# A nanobody against a DUF2384 protein from Methylophaga

The starting design is a 121-residue nanobody (VHH) set against a DUF2384 domain-containing protein from Methylophaga, of which the target sequence may represent a single domain. All structures and binding effects here are computed rather than measured, and may be mistaken.

Target sequence: MSNPKIQQLQEDESYIKISQKYPHIAKKLIIFWGSEFCEPYLDSLFTETRSGTRRGFPPEDMQALLNIRLLHEELYELERKQDIWTYPH

Starting nanobody: QVQLVETGGGSVQAGDSLTLSCAASERISSFDIMGWYRQVPGKEREPVAALHPQDDVTNYADSVEGRFTISRDNAKNTMYLRMSSLKPEDTAVYYCAATRSSGYYGRFEYWGQGTQVTVSS

Computed backbone of the complex, before any changes:
Amino acid sequence: MSNPKIQQLQEDESYIKISQKYPHIAKKLIIFWGSEFCEPYLDSLFTETRSGTRRGFPPEDMQALLNIRLLHEELYELERKQDIWTYPH
Amino acid sequence: QVQLVETGGGSVQAGDSLTLSCAASERISSFDIMGWYRQVPGKEREPVAALHPQDDVTNYADSVEGRFTISRDNAKNTMYLRMSSLKPEDTAVYYCAATRSSGYYGRFEYWGQGTQVTVSS
């Protein structure tokens, strides 16, 4: 049915809060979750104007986004350590 | 077996535009994510842009957002990367990649052989 990494994200309390308030962010998180494109997206949410996007999340929403980033970093680090890359970088 | 073939690379001057193409041996709509990576010799390959073919949701690296546009043409089974306002630091080998699974581990399954883009100041 669903990717186990996606299921974990969908059950995460911080993700649920973000999905209720920011559906566009939640959609991108689901689509790119676990990929090398997710980190750049998450980084852009914390950066104030470098990508031309205004960032002004309330503190509780910023904390939820940080929790989601930490969840992704944990999964990504496990993948790198367990995975033997057989493809060109 | 899925094959991806990049074309359109070349040498240009800073400020110029260039469009890369990635021809796929199967329908673009069959992939969950398609994207572009780039690699400078001696460095790790880095993500540039990605596309979710089902609804055209895109994502870009901060370094290219606003300058690069990823797109696709289903009739031609081709994905594109339109690069504008090119800078010398965009010089790299560009690879297209695709996966039918967002990846239990986030890895792209299929890769092209790459096309060189060189931007002179």

Numbering runs sequentially along each chain and follows no antibody scheme.

The binder's CDR2 lies along a target helix. Binder Val57 rests on target Lys27, Lys28 and Ile31, His52 meets Ile31, and Asp55 forms a salt bridge with Lys27. Target Phe32 and Phe37 are covered between them by binder Ile33, Tyr37, Pro47, Ala50, Asn59 and Phe108, with Tyr37 also hydrogen bonding to target Glu36. In CDR3, Gly106 makes a backbone hydrogen bond with target Gly34, while Tyr104, Tyr105 and Arg107 reach the target's N-terminal region and its helix around Glu79.

Each design is made from, and compared with, the best so far, called the baseline.

## CDR3 and the edge of CDR1

What does Tyr104→Leu do in the binder's CDR3?

Predicted affinity is about the same, so the baseline stays. Tyrosine packs against target Pro4, whereas leucine only grazes Lys5, Gly34 and Glu79. The ring's contact with Pro4 appears to contribute little.

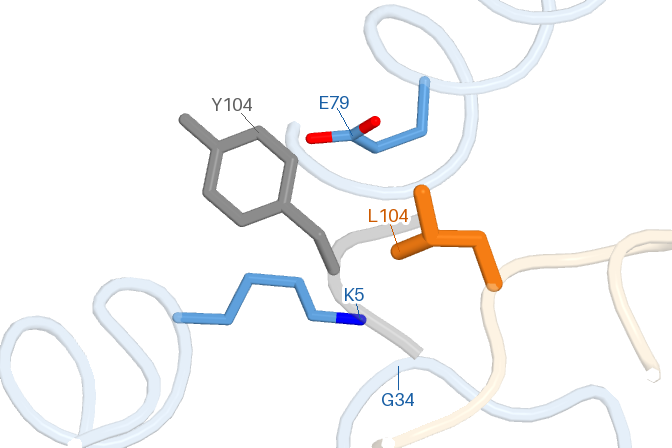
Tyr104→Leu near target Lys5, Gly34 and Glu79, with the old binder laid onto the new pose, the old side chain gray, the new one orange and target residues blue. Each close-up shows one of several predicted models, with close polar atoms joined by dashes; the text goes by what most predictions agree on, which may be fewer bonds.

How does Gly35→Lys, in the binder's CDR1, fare?

The calculation disfavors it, and glycine stays. Gly35 sits just within reach of target Phe37, and with lysine no reliable binding pose emerges. A long side chain may simply lack room beside that ring.

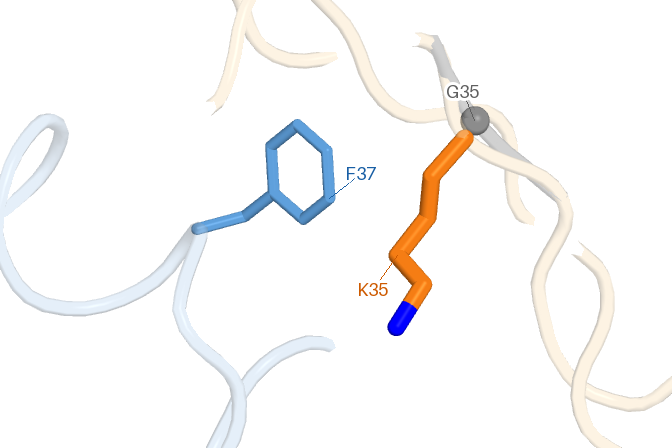
Gly35→Lys beside target Phe37, with the variant laid onto the earlier pose.

What follows from Arg107→Trp in CDR3?

This change is predicted to impair binding and is dropped. Binder Arg107 forms a salt bridge with target Asp83, which tryptophan cannot make. The variant has no dependable pose, however, so the lost charge cannot be separated from the effect of adding a bulky, rigid ring.

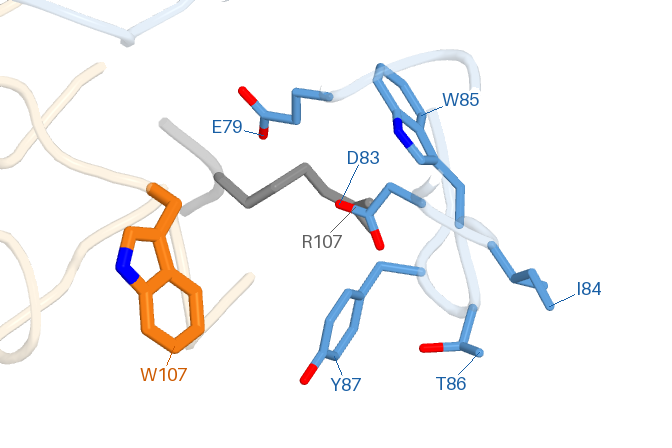
Arg107→Trp laid onto the earlier pose, near target Glu79 and Asp83 through Tyr87.

And Ser102→Val, earlier in the same loop?

Predicted affinity is much higher, and this design becomes the baseline. Serine only brushes target Asn3, Ile31 and Trp33, while valine packs against Ser35 in the target's loop. Nearby, binder Gly103 gains a backbone hydrogen bond to target Lys5, and binder Tyr105 now packs on Arg80 and hydrogen bonds to its backbone. Valine's branched side chain restricts the backbone more than serine's does, so it may help seat CDR3 as well as adding contact of its own.

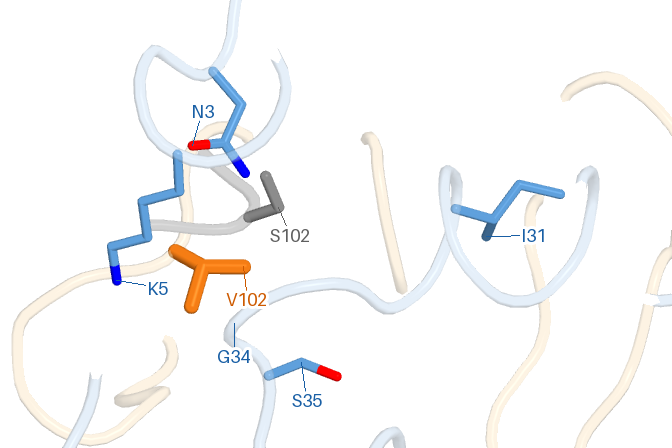
Ser102→Val among target Asn3, Lys5, Ile31, Gly34 and Ser35.

With Val102 in place, what does Tyr104→Glu do?

The modelled interface deteriorates, so tyrosine is retained. In this baseline binder Tyr104 packs on target Glu79. Glutamate hardly reaches that residue, and neighboring Tyr105 loses its backbone hydrogen bond to it. Repulsion between the carboxylates is a likely cause.

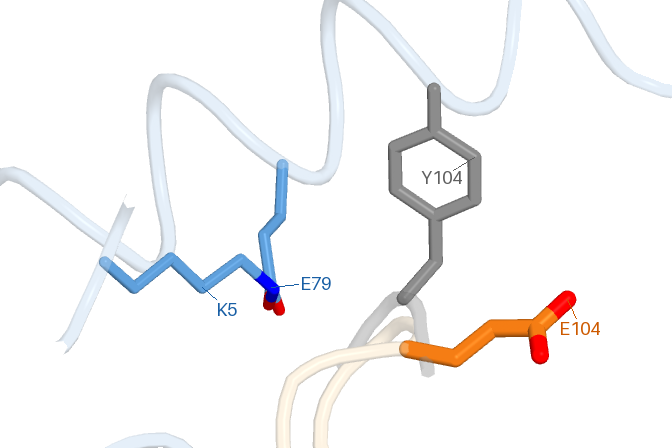
Tyr104→Glu with target Lys5 and Glu79.

## Around target Ile31, Phe32 and Phe37

What happens with His52→Thr in the binder's CDR2?

Predicted affinity is far lower, and the change is discarded. The histidine ring packs on target Ile31, and the threonine variant finds no convincing pose. Threonine is shorter and has no flat face, so it probably cannot cover the isoleucine in the same way.

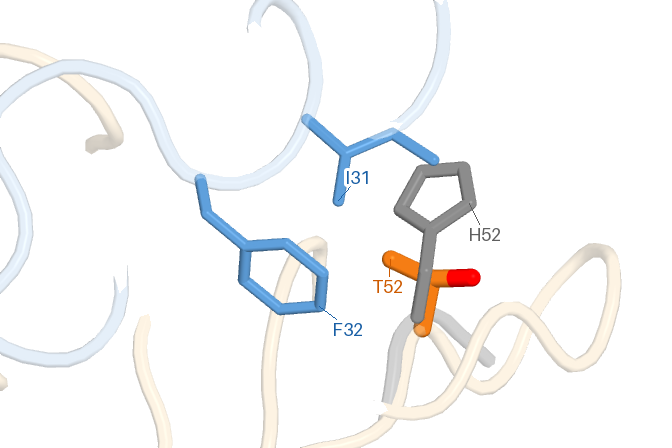
His52→Thr by target Ile31 and Phe32, with the variant laid onto the earlier pose.

How does the calculation treat Ala50→Met, also in CDR2?

It strongly disfavors the change, leaving alanine in place. Binder Ala50 touches both target Phe32 and Phe37, but with methionine the complex cannot be modelled with confidence. Methionine often suits aromatic neighbors, which suggests that the obstacle here is size: a methyl group may already fill the space.

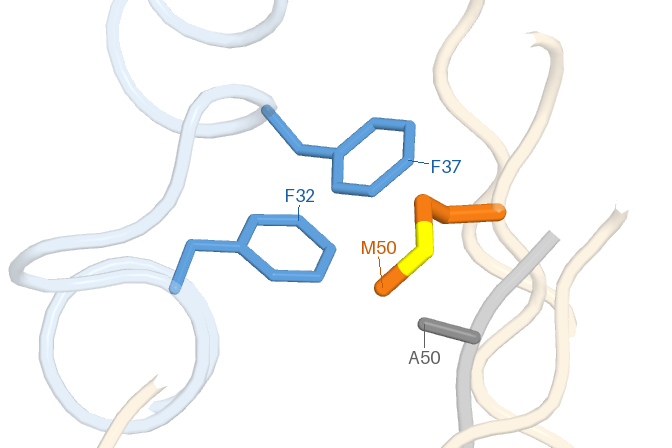
Ala50→Met against target Phe32 and Phe37.

What does Arg107→Trp do in the binder that carries Val102?

It is predicted to impair binding severely, and arginine stays. Again the variant has no reliable pose, yet here Arg107 makes no lasting target contact to begin with. A lost salt bridge therefore cannot account for both results. Tryptophan may disturb the shape of CDR3, but the contacts do not settle this.

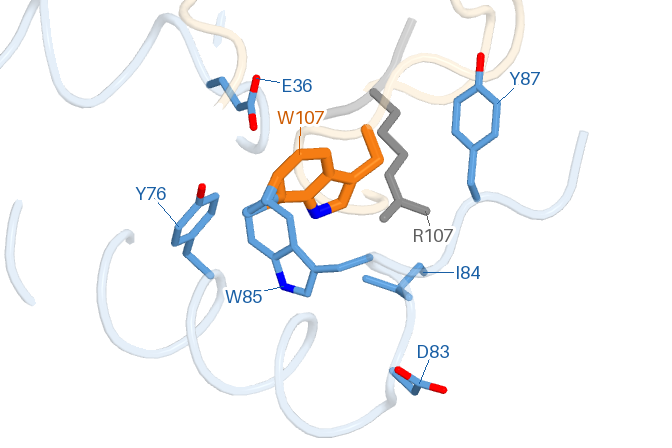
Arg107→Trp with target Glu36, Tyr76, Asp83, Ile84, Trp85 and Tyr87.

What about Phe108→His, at the next CDR3 position?

The modelled interface deteriorates sharply, and the baseline stands. Binder Phe108 packs against target Phe37, while histidine yields no trustworthy pose. Its ring is smaller and more polar, presumably a poorer partner for that hydrophobic surface.

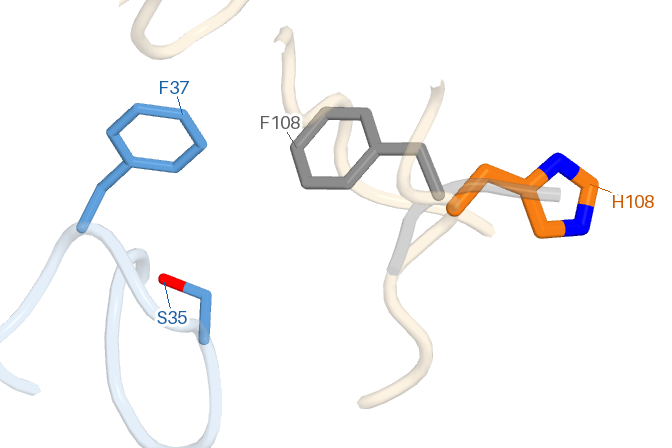
Phe108→His near target Ser35 and Phe37.

How does Gly35→Ile in CDR1 compare with the baseline?

Predicted affinity is much lower, so glycine remains. The slight contact of binder Gly35 with target Phe37 gives way to a complex with no settled pose. Since both a charged and a hydrophobic replacement do poorly, crowding is a likelier explanation than polarity.

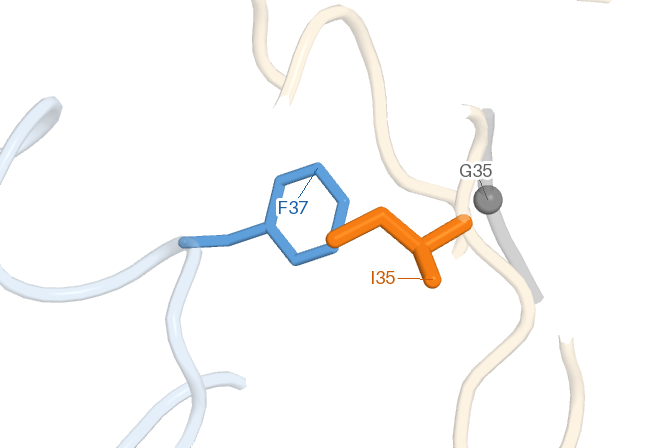
Gly35→Ile beside target Phe37, with the variant laid onto the earlier pose.

What is the effect of Asn59→Leu, toward the end of CDR2?

The calculation favors it, and it joins Val102 in the baseline. Asparagine packs on target Phe32 and Tyr41 and hydrogen bonds to the backbone of Phe37. Leucine gives up that bond but packs against Lys28, Phe32, Phe37 and Tyr41. In such aromatic surroundings, a nonpolar side chain of similar size seems to be worth more than the hydrogen bond.

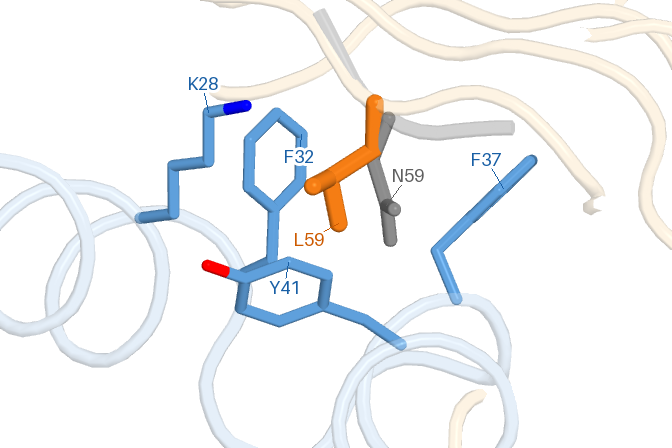
Asn59→Leu among target Lys28, Phe32, Phe37 and Tyr41.

What happens when Phe108→Gly removes a CDR3 side chain?

Predicted affinity is lower, and phenylalanine is kept. The packing on target Phe37 disappears, glycine makes no steady contact, and the binder shifts. Binder Pro47 leaves target Glu36, Val102 leaves Ser35, and Gly103 loses its backbone hydrogen bond to Lys5. The ring thus appears to help position parts of the binder well beyond itself.

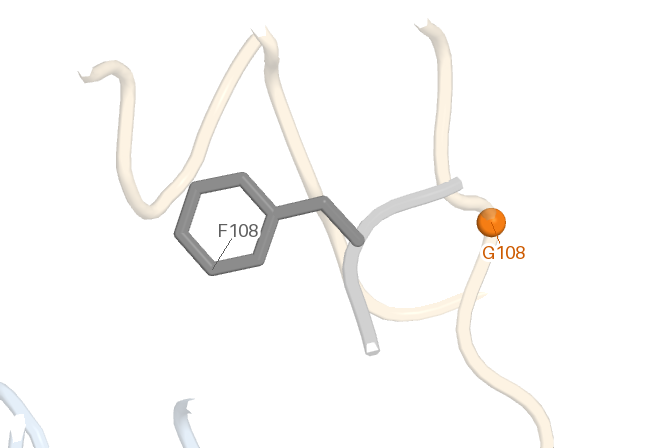
Phe108→Gly with the old binder laid onto the new pose and no target residue close enough to draw.

## CDR2 and CDR3 along the target's helices

What does Thr58→Ala do in CDR2?

The modelled interface is essentially unchanged in quality, and the baseline keeps threonine. Binder Thr58 hydrogen bonds through its backbone to target Lys28, whereas alanine only skims Lys28 and Phe32. Neither that bond nor the threonine side chain seems to matter much.

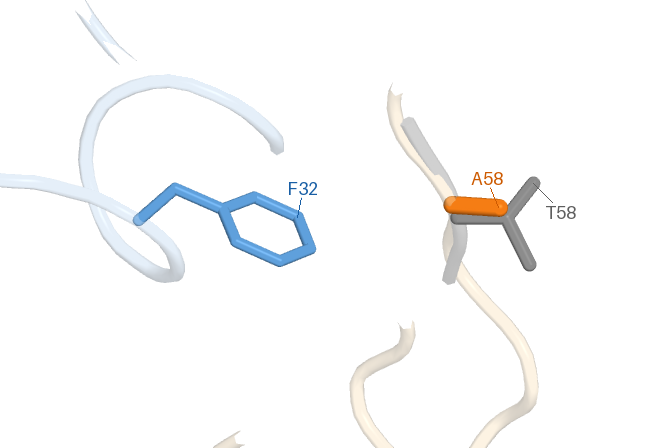
Thr58→Ala near target Phe32.

How does Tyr104→Ile fare in CDR3?

Predicted affinity hardly moves, so tyrosine stays. In the current baseline binder Tyr104 packs on target Glu79, Ile84 and Trp85 and hydrogen bonds to Gln82. Isoleucine keeps only the packing on Glu79. As with leucine, an uncharged hydrophobic residue appears sufficient, despite the shorter reach.

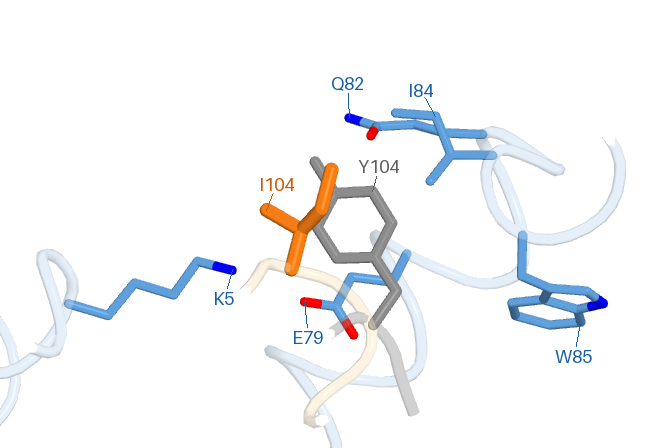
Tyr104→Ile with target Lys5, Glu79, Gln82, Ile84 and Trp85.

What comes of Val102→Pro in the same loop?

Proline is disfavored by the calculation, and valine is retained. Here binder Val102 packs on target Ser35 and makes a backbone hydrogen bond to Lys5. Proline does neither and merely grazes Asn3, while binder Tyr105 loses its hydrogen bond to the Arg80 backbone. Proline also restricts the backbone, but perhaps to a shape that fits this surface less well.

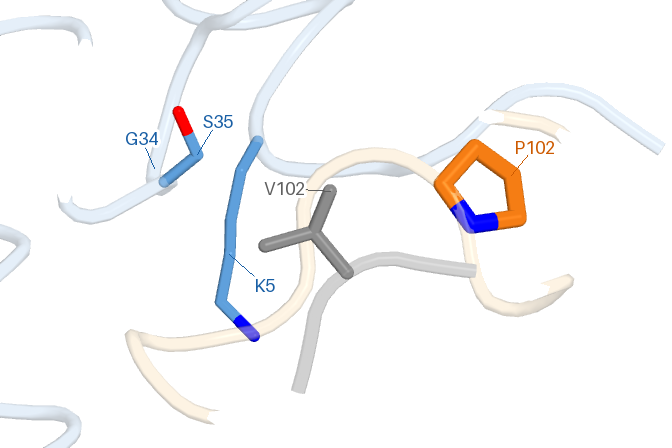
Val102→Pro near target Lys5, Gly34 and Ser35.

What does Val57→Lys do in CDR2?

Predicted affinity is far lower, and the change is dropped. Binder Val57 nestles against target Lys27, Lys28 and Ile31, and the lysine variant has no credible pose. Valine can pack on the hydrocarbon stems of the target's lysines, whereas another lysine probably brings like charges together and fits Ile31 poorly.

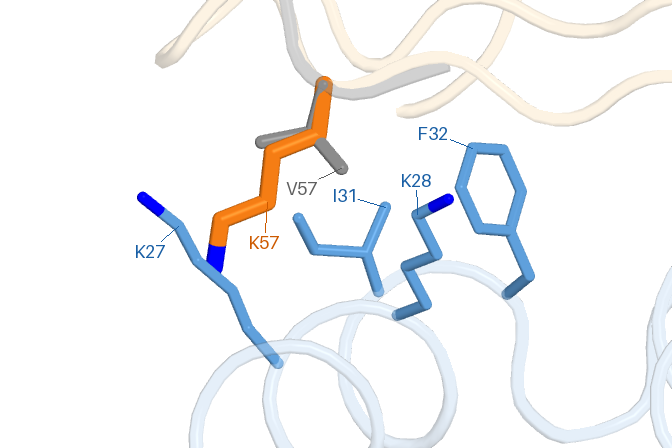
Val57→Lys laid onto the earlier pose, with target Lys27, Lys28, Ile31 and Phe32.

How does the binder respond to Phe108→Ile in CDR3?

The modelled interface deteriorates greatly, so phenylalanine stays. Isoleucine fails to keep the contact with target Phe37, and the pose moves. Binder Ile33 picks up packing on Phe37, but Val102 loses target Ser35, and the hydrogen bonds from Gly103 to Lys5 and from Tyr105 to the Arg80 backbone go too. Taken with histidine and glycine, this suggests a need for a large, flat, nonpolar ring. The contacts do not clearly explain why isoleucine costs more than glycine.

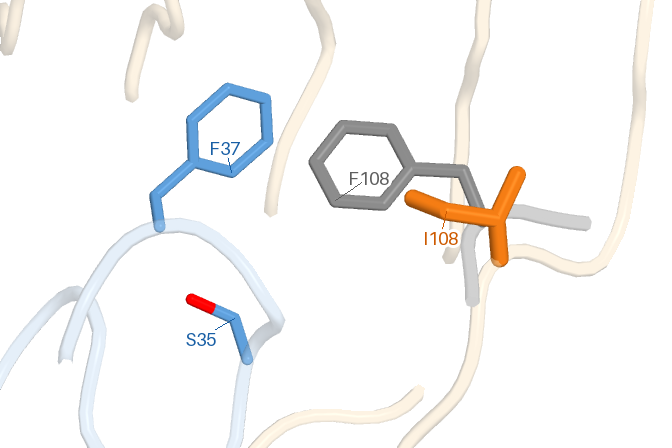
Phe108→Ile near target Ser35 and Phe37.

What is the result of Tyr105→His, in the middle of CDR3?

The change is predicted to improve binding and is carried forward with Val102 and Leu59. Tyrosine packs on target Glu79 and Arg80 and hydrogen bonds to the Arg80 backbone. Histidine instead packs on Tyr76 and Glu79 and hydrogen bonds to the Tyr76 backbone. Its own backbone keeps the bond to Glu79 and adds one to Tyr76. Binder Tyr104 gains packing on Arg80 and Asp83, although Pro47 loses contact with Glu36. The smaller polar ring may let the loop settle more closely against this helix.

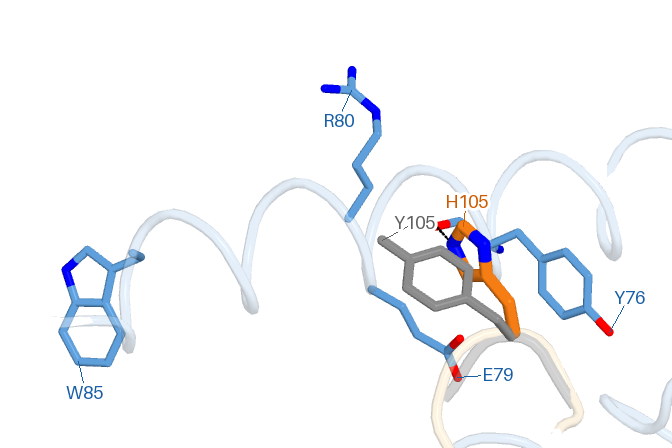
Tyr105→His with target Tyr76, Glu79, Arg80 and Trp85.

With His105 next door, what does Tyr104→Glu do?

Predicted affinity is lower, and tyrosine is kept. Binder Tyr104 packs on target Glu79, Arg80 and Asp83, while glutamate makes only glancing contact with Glu79. His105 also loses its hydrogen bonds to Tyr76 and its packing on Glu79. As before, a negative charge seems to unsettle the loop beside this acidic stretch.

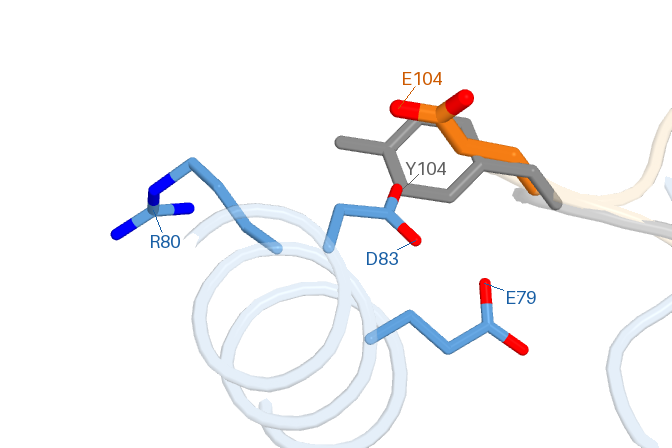
Tyr104→Glu near target Glu79, Arg80 and Asp83.

## The resulting complex

The best design overall carries Asn59→Leu + Ser102→Val + Tyr105→His. Its predicted affinity is much higher than that of the starting nanobody, though its interface is modelled with only moderate confidence.

Final nanobody: QVQLVETGGGSVQAGDSLTLSCAASERISSFDIMGWYRQVPGKEREPVAALHPQDDVTLYADSVEGRFTISRDNAKNTMYLRMSSLKPEDTAVYYCAATRSVGYHGRFEYWGQGTQVTVSS

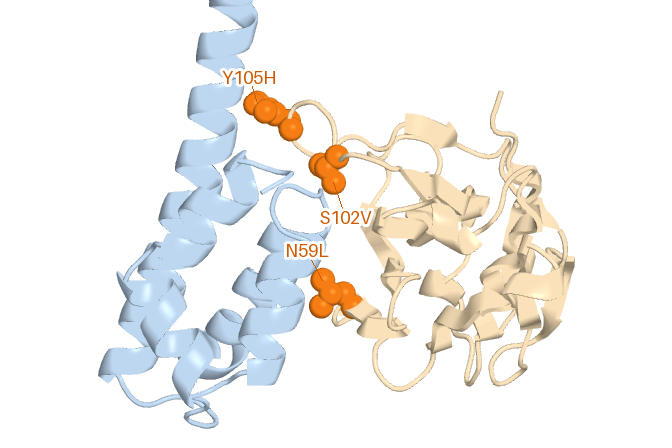
The whole final complex, with the target pale blue, the binder pale orange and the side chains that differ from the start as orange spheres.

## What this target wants from a binder

The predictions favor close, largely nonpolar coverage of target Ile31, Phe32 and Phe37. That means phenylalanine at binder position 108, leucine at 59, histidine's ring at 52, and valine at 57, against Ile31 and the neighboring lysines. Gly35 and Ala50 are best left small, probably to leave room for the target's rings.

In CDR3, the calculation prefers valine at 102, against target Ser35, and histidine at 105, against Tyr76 and Glu79. Position 104 tolerates tyrosine, leucine or isoleucine in the baselines where they appear, and position 58 in CDR2 tolerates alanine. The final model also pairs binder Asp55 with target Lys27, Tyr37 and Arg45 with Glu36, and Gly106 with Gly34, but no change tests these contacts directly.

The predictions argue against adding bulk at 35 or 50, shortening 52 to threonine, replacing the phenyl ring at 108, and placing proline at 102 or tryptophan at 107. They also disfavor matching the target's local charge, as with lysine at 57 beside Lys27 and Lys28, or glutamate at 104 beside Glu79.